# Design review: a minibinder for a DUF1826 protein

The target is a DUF1826 domain-containing protein from Balneatrix alpica.

Target sequence: MRVADAWALSPLPALSQSLSPELSVCTDILKDEVNLVLWQRRLTPEVADFAARLAEDGDGHWLLTLAVREEDEQVELADWLSHASHWPGYQAFIDDVAELCSLYACLLGAKTLGLRLRSLDHAQCPRWHVDQVSVRLVCAYHGPGPQWVPARQARTLSAPNQQPVEVRQAGCGEVAWLKGERWLTQAGADYQGQGIVHRSPPLAQGQRRLLLTLDWLE

Starting binder: MEEILEKLEELRRLVHDEEYNDLDELIAILRELMREFIDRAGLDDDFQEVFFDRLSSLDDKRKRESLKRIIRFLMFMVRYEERERERER

In silico complex, binder last:
């Protein structure tokens, strides 16, 4: 290794992933060494049943840009998904999504969110990748959550025939925070090479998925 | 839990008041409120370090912005824990 190459290969920080059923684990996403957080919550039956019905109702893609109210970190979801507003669990589902929006906003200080909800019956993004965003929140309200690999193993996945030795997966209803390459560390450094490598899991025949994604727009 | 939220609302008003500059006092009060909440909720206190570990070393502008976020997140946690207790029977 040349001396100039040693500069380019300066050691990256040891990266870790934080998993817990406790809401407080979400604060770990503020640590630069943590590139994934998984809040291992369970959905109430009411929310889960609504989500299952919405996923089975057909394909859907709902995209919103939401302004976060400065005084209380709330977002407005009035009239969203109004075609399902008569279904049992509608308000519980809307309240749960709004709560995730508030959590995302208050923890990161976001003023504007991108919200995407997708109902699908096939693999959406099956290739291992790192997002080109600062941090994305993902929750599968129905079906499997995202899969990821530990950072060290992920760096060795460049070969076409290489398979990861360890693949981790979020369960249904669990909330995943996924750091991407545009995260800025507390020292102001970029996060290149440190974002979490992940993918959408493949879906079995007949399996459907309802996936929420939150992005930090401002 | 209502008492904690009332105190947090007072801290929120102070941190938004640009004429109020004793930010180290706000840090101390917020730290004690967070400890009180953690004790009442029966939570591990390990997560406190995320918020306070570097806070005192920041300049006043960054310190104030961090305090705003910490206060809002703690209010979120308090409200969440109260709702979860109401759901448990």
């Amino acid at each position: 290794m040349r001396v100039a190459d040693a500069w380019a290969l300066s050691p990256l920080p040891a990266l870790s992933q934080s998993l817990s059923p406790e809401l407080s684990v979400c604060t770990d996403i503020l640590k630069d060494e943590v590139n994934l957080v998984l809040w291992q919550r369970r959905l109430t039956p009411e929310v889960a049943d609504f989500a299952a019905r919405l996923a089975e109702d057909g394909d859907g893609h709902w995209l919103l840009t939401l302004a976060v109210r400065e005084e209380d970190e709330q977002v407005e979801l009035a009239d969203w998904l109004s075609h399902a507003s008569h279904w049992p669990g509608y308000q519980a589902f809307i309240d749960d999504v709004a709560e995730l929006c508030s959590l995302y906003a208050c923890l990161l200080g976001a003023k504007t969110l991108g919200l995407r909800l997708r109902s699908l019956d096939h693999a959406q993004c099956p290739r291992w990748h790192v997002d080109q965003v600062s941090v994305r929140l993902v929750c599968a309200y129905h079906g499997p959550g995202p899969q990821w690999v530990p950072a060290r193993q992920a760096r060795t996945l460049s070969a076409p025939n290489q398979q990861p030795v360890e693949v981790r997966q979020a369960g249904c209803g669990e909330v995943a925070w996924l750091k991407g390459e545009r995260w800025l560390t507390q020292a102001g450094a970029d996060y290149q090479g440190q974002g979490i490598v992940h993918r959408s899991p493949p879906l079995a025949q007949g399996q459907r998925r309802l996936l929420l994604t939150l992005d930090w727009l401002e | 839990m209502e008492e904690i939220l009332e105190k947090l609302e007072e801290l929120r008003r102070l941190v938004h008041d640009e004429e109020y500059n004793d930010l180290d006092e706000l840090i101390a009060i917020l730290r004690e409120l967070m400890r009180e909440f953690i004790d009442r909720a029966g939570l591990d206190d390990d997560f406190q370090e995320v918020f306070f570990d570097r806070l005192s070393s920041l300049d006043d502008k960054r310190k104030r912005e961090s305090l705003k976020r910490i206060i809002r997140f703690l209010m979120f946690m308090v409200r969440y824990e109260e709702r979860e207790r109401e759901r448990e029977r």

All structures and binding outcomes here are computed predictions, not laboratory measurements.

## 1. V50M

V50M, in binder helix 3, reduces predicted binding. Val50 rests against target Lys31, and the longer methionine keeps that contact while also reaching target Thr27. With nothing evidently lost, the contacts do not explain the decline. The starting binder remains the working design.

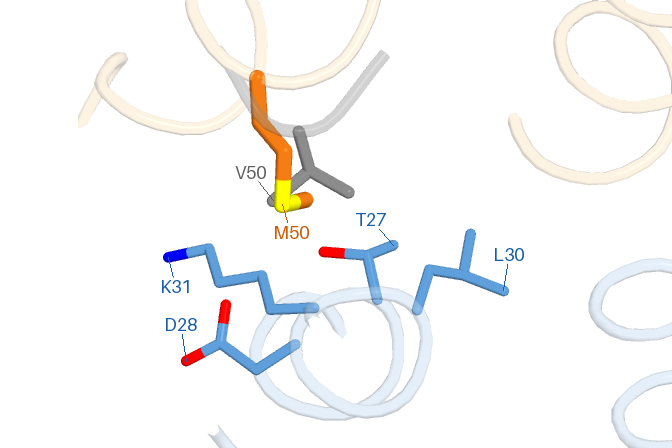
V50M near target Thr27, Asp28, Leu30 and Lys31, with the old side chain gray, the new one orange and target residues blue. In every panel, a dashed line is a polar contact in that particular model; only those that persist from model to model count as bonds in the text.

## 2. F47L

The helix 3 mutant F47L is predicted to bind more weakly and is dropped. Phe47 lies against target Ser24, whereas leucine meets Thr27 instead, and binder Phe76 loses touch with target Ser102. The broad phenyl ring may cover this surface better than a branched side chain.

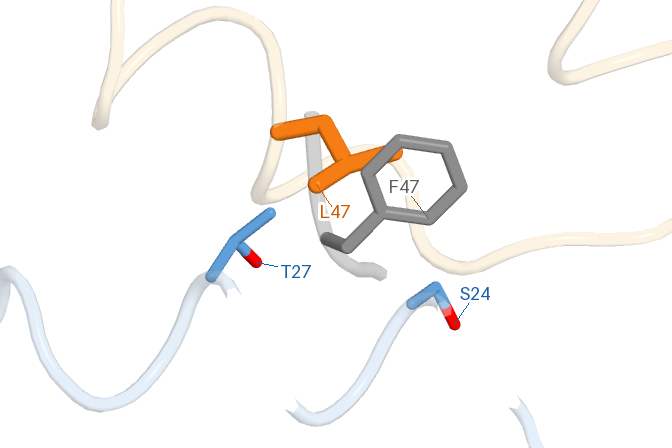
F47L beside target Ser24 and Thr27.

## 3. M77H

M77H, in binder helix 4, is predicted to destabilize the complex, so Met77 stays. Its contact with target Ser24 gives way to a histidine contact with target Leu23. A rigid, polar ring probably suits this spot less well than a flexible, nonpolar chain.

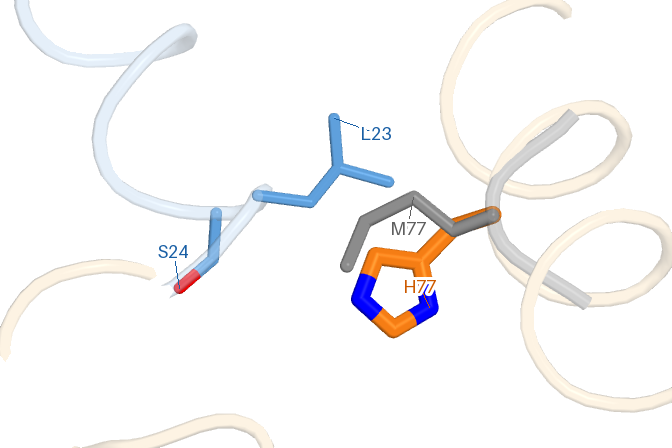
M77H beside target Leu23 and Ser24.

## 4. F47Q+Y80F+R83Y+R87T

Combining F47Q in helix 3 with Y80F+R83Y+R87T in helix 4 greatly reduces predicted binding, and none is kept. The mutant cannot be placed reliably on the target. Tyrosine cannot reproduce the salt bridge from binder Arg83 to target Glu99, and phenylalanine lacks the hydroxyl of Tyr80, which lies against target Leu23, Trp39 and Glu99. Either loss could matter, but neither is isolated.

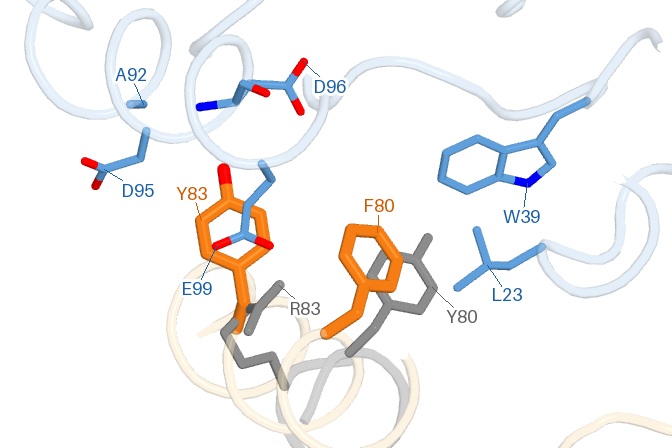
Y80F+R83Y with target Leu23, Trp39, Asp95, Asp96 and Glu99.

## 5. R12W+L43M+F51W+R69K

Predicted binding is reduced by R12W+L43M+F51W+R69K, spread over helix 1, a loop and helices 3 and 4. Binder Trp51 extends beyond target Thr27 to Leu30 and Leu107, but Lys69 lacks the hydrogen bond that Arg69 makes to the target's Leu107 backbone. Binder positions 12 and 43 make little contact in either form. The extra packing apparently fails to offset the costs, and the set is discarded.

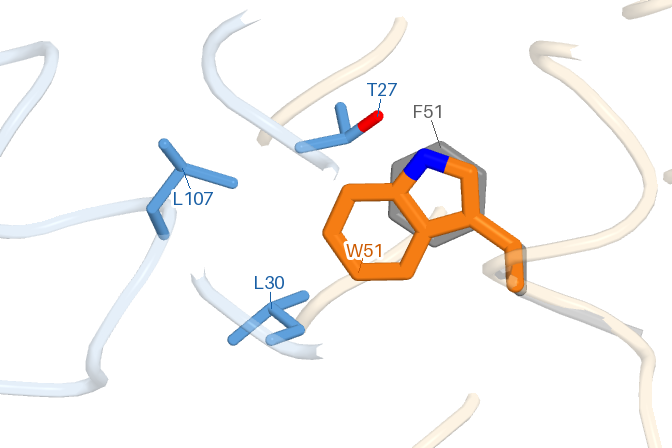
F51W with target Thr27, Leu30 and Leu107.

## 6. R69W+R72N+F73L+R83H

R69W+R72N+F73L+R83H, all in helix 4, is predicted to destabilize the complex severely and is not adopted. No dependable bound arrangement emerges. The replaced arginines engage the target's Leu107 backbone and acidic Glu73 and Glu99, while Phe73 nestles among target Thr27, Leu103, Cys106 and Leu107. Removing positive charge and hydrophobic bulk together may leave too little to anchor the helix.

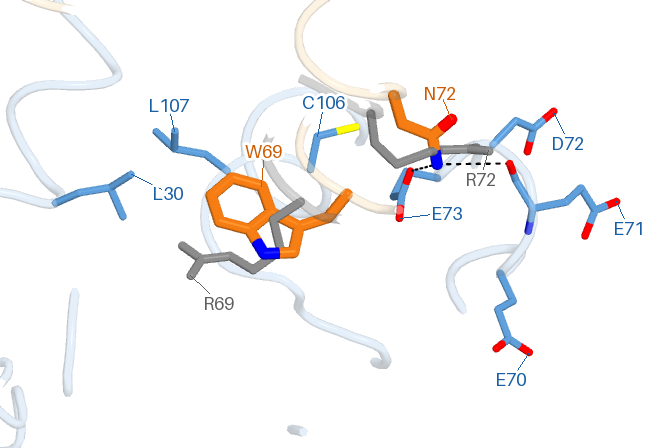
R69W+R72N with target Leu30, Glu70 to Glu73, Cys106 and Leu107.

## 7. R54K+R69E+Y80I+R83K

With R54K in a loop and R69E+Y80I+R83K in helix 4, the binder is predicted to bind far more weakly. Its placement is too uncertain to read new contacts. Glutamate cannot donate Arg69's hydrogen bond to the target backbone, and isoleucine may fall short of target Trp39, which Tyr80 reaches. These are only possible causes, and the working design stands.

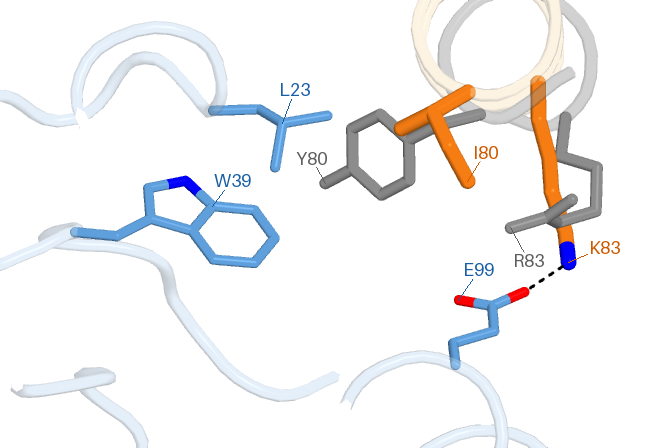
Y80I+R83K with target Leu23, Trp39 and Glu99.

## 8. M77G

M77G in helix 4 reduces predicted binding and is set aside. Glycine gives up methionine's contact with target Ser24 and only grazes Leu23, while binder Arg54 loses its hydrogen bond to target Gln186. As with histidine, losing methionine's fit is a plausible cause, and glycine may also loosen the helix.

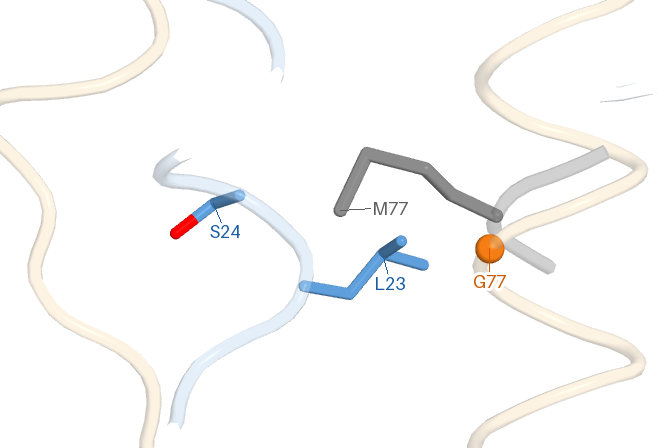
M77G beside target Leu23 and Ser24.

## 9. R69V

R69V in helix 4 improves predicted binding and enters the working design. Valine forfeits the hydrogen bond to the target's Leu107 backbone and only brushes Leu30 and Leu107. Nearby, binder Arg72 gains a hydrogen bond to the target's Cys106 backbone but loses its salt bridge with Glu73, and binder Arg83 settles against target Glu99. The benefit may come from these neighbors adjusting, although binder Val50 and Arg54 also lose contacts.

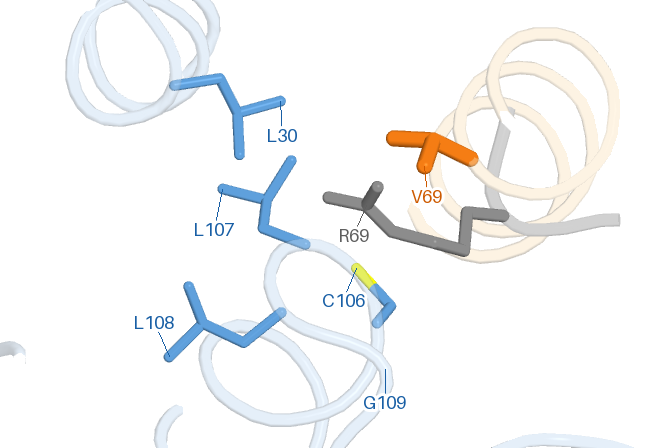
R69V with target Leu30 and Cys106 to Gly109.

## 10. R72N

Added to the Val69 working design, R72N in helix 4 sharply reduces predicted binding. Asparagine hydrogen bonds to target Glu73 but lacks arginine's bond to the Cys106 backbone. The binder shifts, and its Arg12 loses polar links to target Glu70 and Glu73. In this background, arginine's reach seems to help hold the binder in place, so it stays.

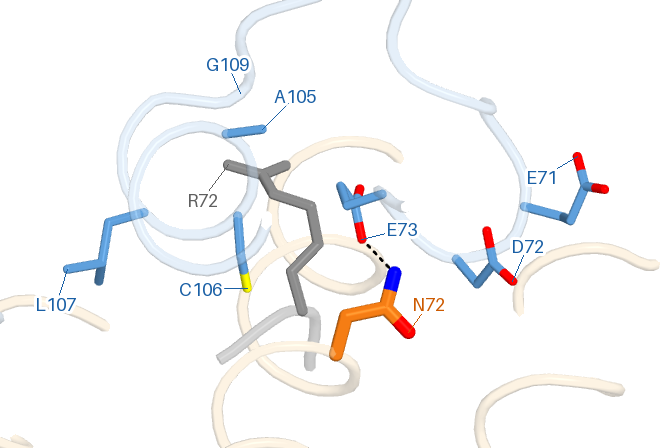
R72N with target Glu71 to Glu73, Cys106 and Leu107.

## 11. F76I

The helix 4 change F76I is predicted to destabilize the complex greatly and is rejected. Phe76 spans target Leu23, Glu99, Ser102, Leu103 and Cys106, whereas isoleucine retains only Ser102. The binder moves, and its Arg12 loses bonds to the target's acidic loop, Glu70 to Glu73. Seated this way, the smaller side chain probably leaves the patch underfilled.

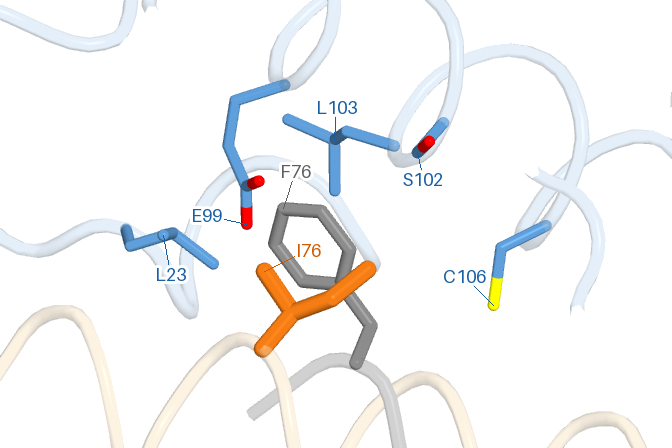
F76I with target Leu23, Glu99, Ser102, Leu103 and Cys106.

## 12. Y80N

Y80N in helix 4 gives a mutant predicted to bind much more weakly. Asparagine still touches target Leu23 but loses tyrosine's contacts with Trp39 and Glu99, and binder Arg72 loses its bond to the target's Cys106 backbone. A small amide is likely a poor substitute for an aromatic ring against leucine and tryptophan. Tyr80 is retained.

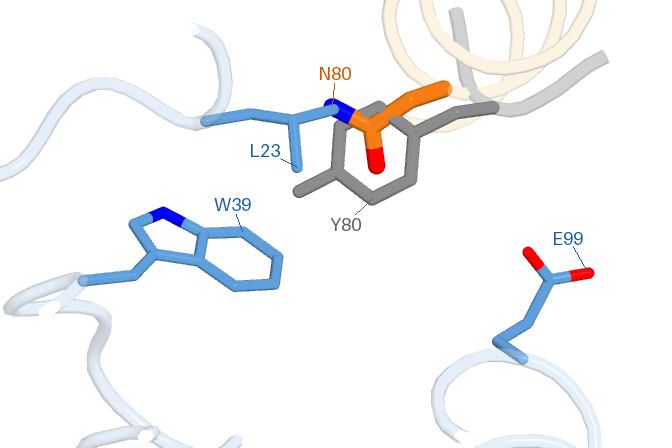
Y80N with target Leu23, Trp39 and Glu99.

## 13. F51L+V69R+R72N+F76I

F51L in helix 3 together with V69R+R72N+F76I in helix 4 is predicted to stabilize the complex, and this mutant becomes the working design. The binder repositions, with Leu51 keeping the contact to target Thr27. Restored Arg69 takes over the hydrogen bond to the target's Cys106 backbone, Asn72 bonds to target Glu73, and Ile76 meets target Glu99, Ser102 and Leu103.

R72N and F76I are each very costly alone, so their effects depend on context. Arg69 may cover the role that Arg72 vacates, but no single change can be credited.

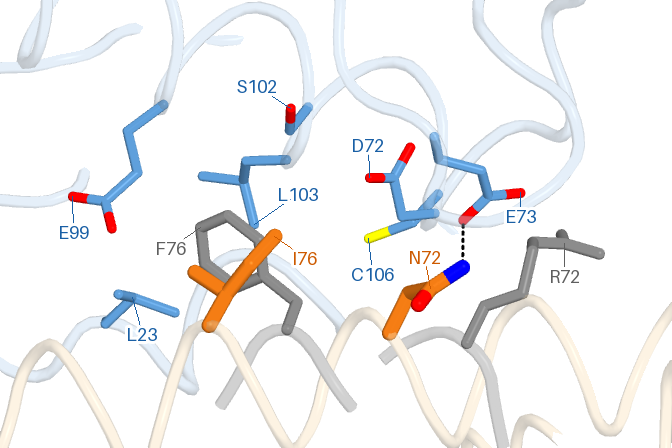
R72N+F76I with target Asp72, Glu73, Glu99, Ser102 and Leu103.

## 14. F47H+V50I+F73Y+Y80F

Predicted binding is reduced when F47H+V50I in helix 3 joins F73Y+Y80F in helix 4, and the set is dropped. Binder His47 adds a hydrogen bond to target Asp28, and Phe80 preserves contact with target Leu23 and Trp39. However, Ile50 loses target Thr27, and Tyr73 loses target Cys106. A hydroxyl at position 73 may be unwelcome among the target's leucines, though that change is not tested alone.

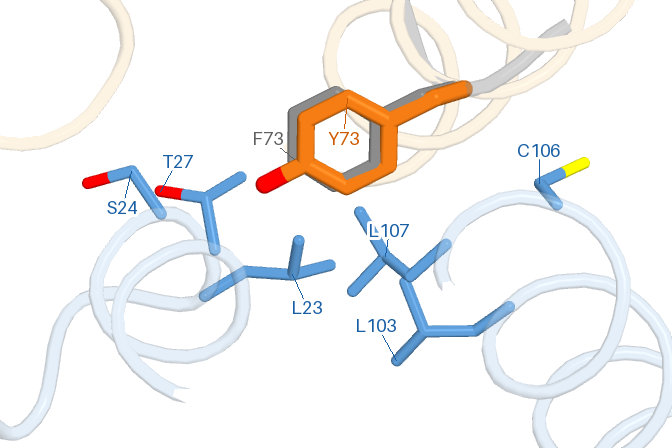
F73Y with target Leu23, Thr27, Leu103, Cys106 and Leu107.

## 15. H16F

The helix 1 mutant H16F is predicted to bind more tightly and is carried forward. His16 touches target Glu71 and hydrogen bonds to its backbone, while phenylalanine gives up the bond and lies across both Glu70 and Glu71. Binder Lys68 trades its salt bridge with target Glu70 for a bond to that residue's backbone. The ring may help by covering the nonpolar stems of the glutamates.

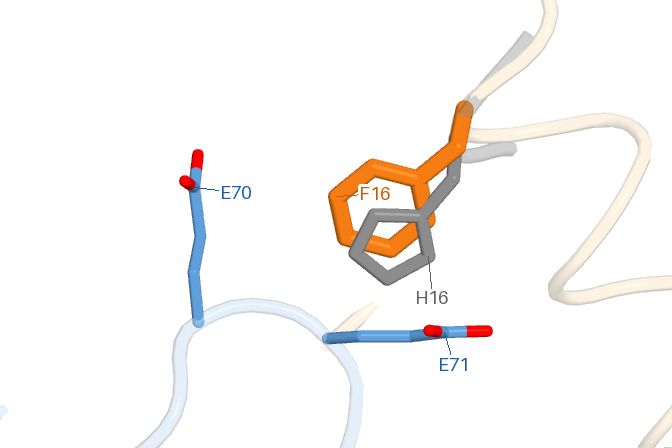
H16F beside target Glu70 and Glu71.

## 16. L51I+R54F+R69M+N72A

L51I+R54F+R69M+N72A, running from helix 3 through a loop into helix 4, strongly reduces predicted binding and is discarded. Contacts at binder positions 51 and 54 hardly differ. Met69 and Ala72 still touch the target but lose the hydrogen bonds to its Glu73 and to the backbone of Glu71, Cys106 and Leu107. Those missing bonds are the likeliest explanation, without singling out either change.

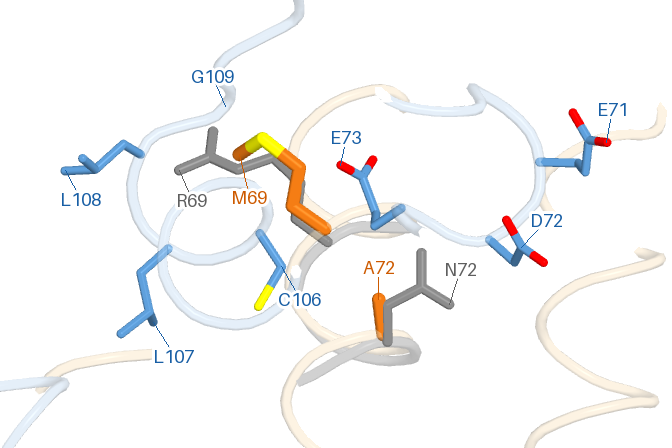
R69M+N72A with target Glu71 to Glu73 and Cys106 to Gly109.

## 17. V50I

V50I in helix 3 leaves predicted binding essentially unchanged, so Val50 remains. Isoleucine keeps valine's contact with target Leu30 and exchanges Lys31 for Thr27, apparently an even trade.

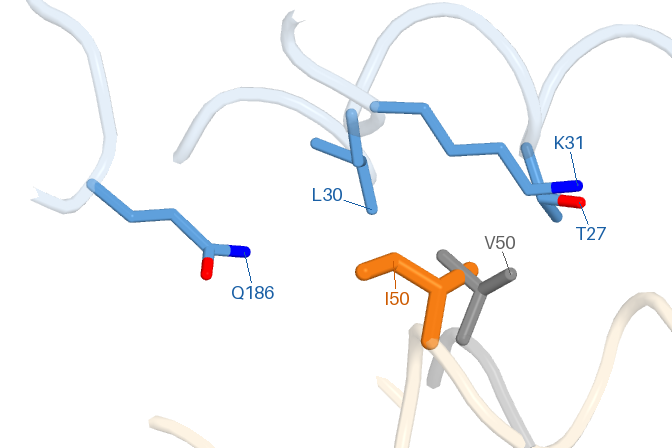
V50I with target Thr27, Leu30, Lys31 and Gln186.

## The final design and what the target wants

The best design carries H16F+F51L+R72N+F76I, with position 69 back at its original arginine. It is predicted to bind far more tightly than the starting binder, through a confidently modelled interface.

Final binder: MEEILEKLEELRRLVFDEEYNDLDELIAILRELMREFIDRAGLDDDFQEVLFDRLSSLDDKRKRESLKRIINFLMIMVRYEERERERER

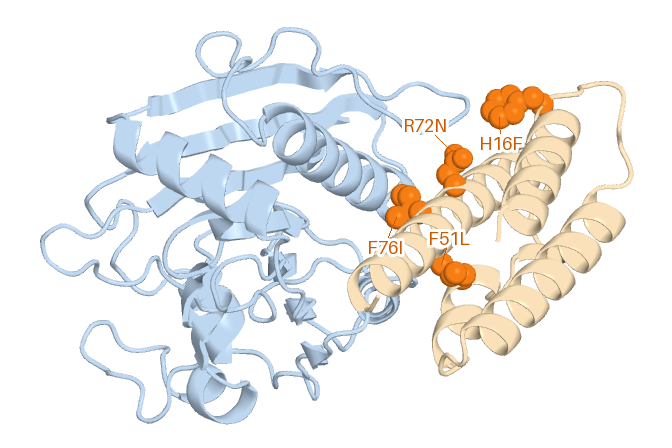
The final complex, with the target pale blue, the binder pale orange and side chains that differ from the start as orange spheres.

The predictions favor a binder whose helix 4 presents a nonpolar face to target Leu23, Trp39, Leu103 and Leu107. That face has phenylalanine at 73, methionine at 77 and an aromatic ring at 80. Position 76 takes phenylalanine, or isoleucine when accompanied by Leu51, Arg69 and Asn72.

Around it, they favor an arginine at 69 or 72 that bonds to the target's Cys106 backbone, a polar side chain at 72 for the acidic loop, and Arg83 opposite target Glu99, though Arg83 is never changed alone. Binder Phe16 covers the acidic loop, while Phe47, valine or isoleucine at 50, and Leu51 line the target between Ser24 and Lys31.

The predictions disfavor leucine at binder position 47, methionine at 50, histidine or glycine at 77 and asparagine at 80, and caution against removing hydrogen bond donors from both 69 and 72. Positions 69, 72 and 76 are best judged together, since changes that are costly alone can belong to a combination predicted to bind more tightly.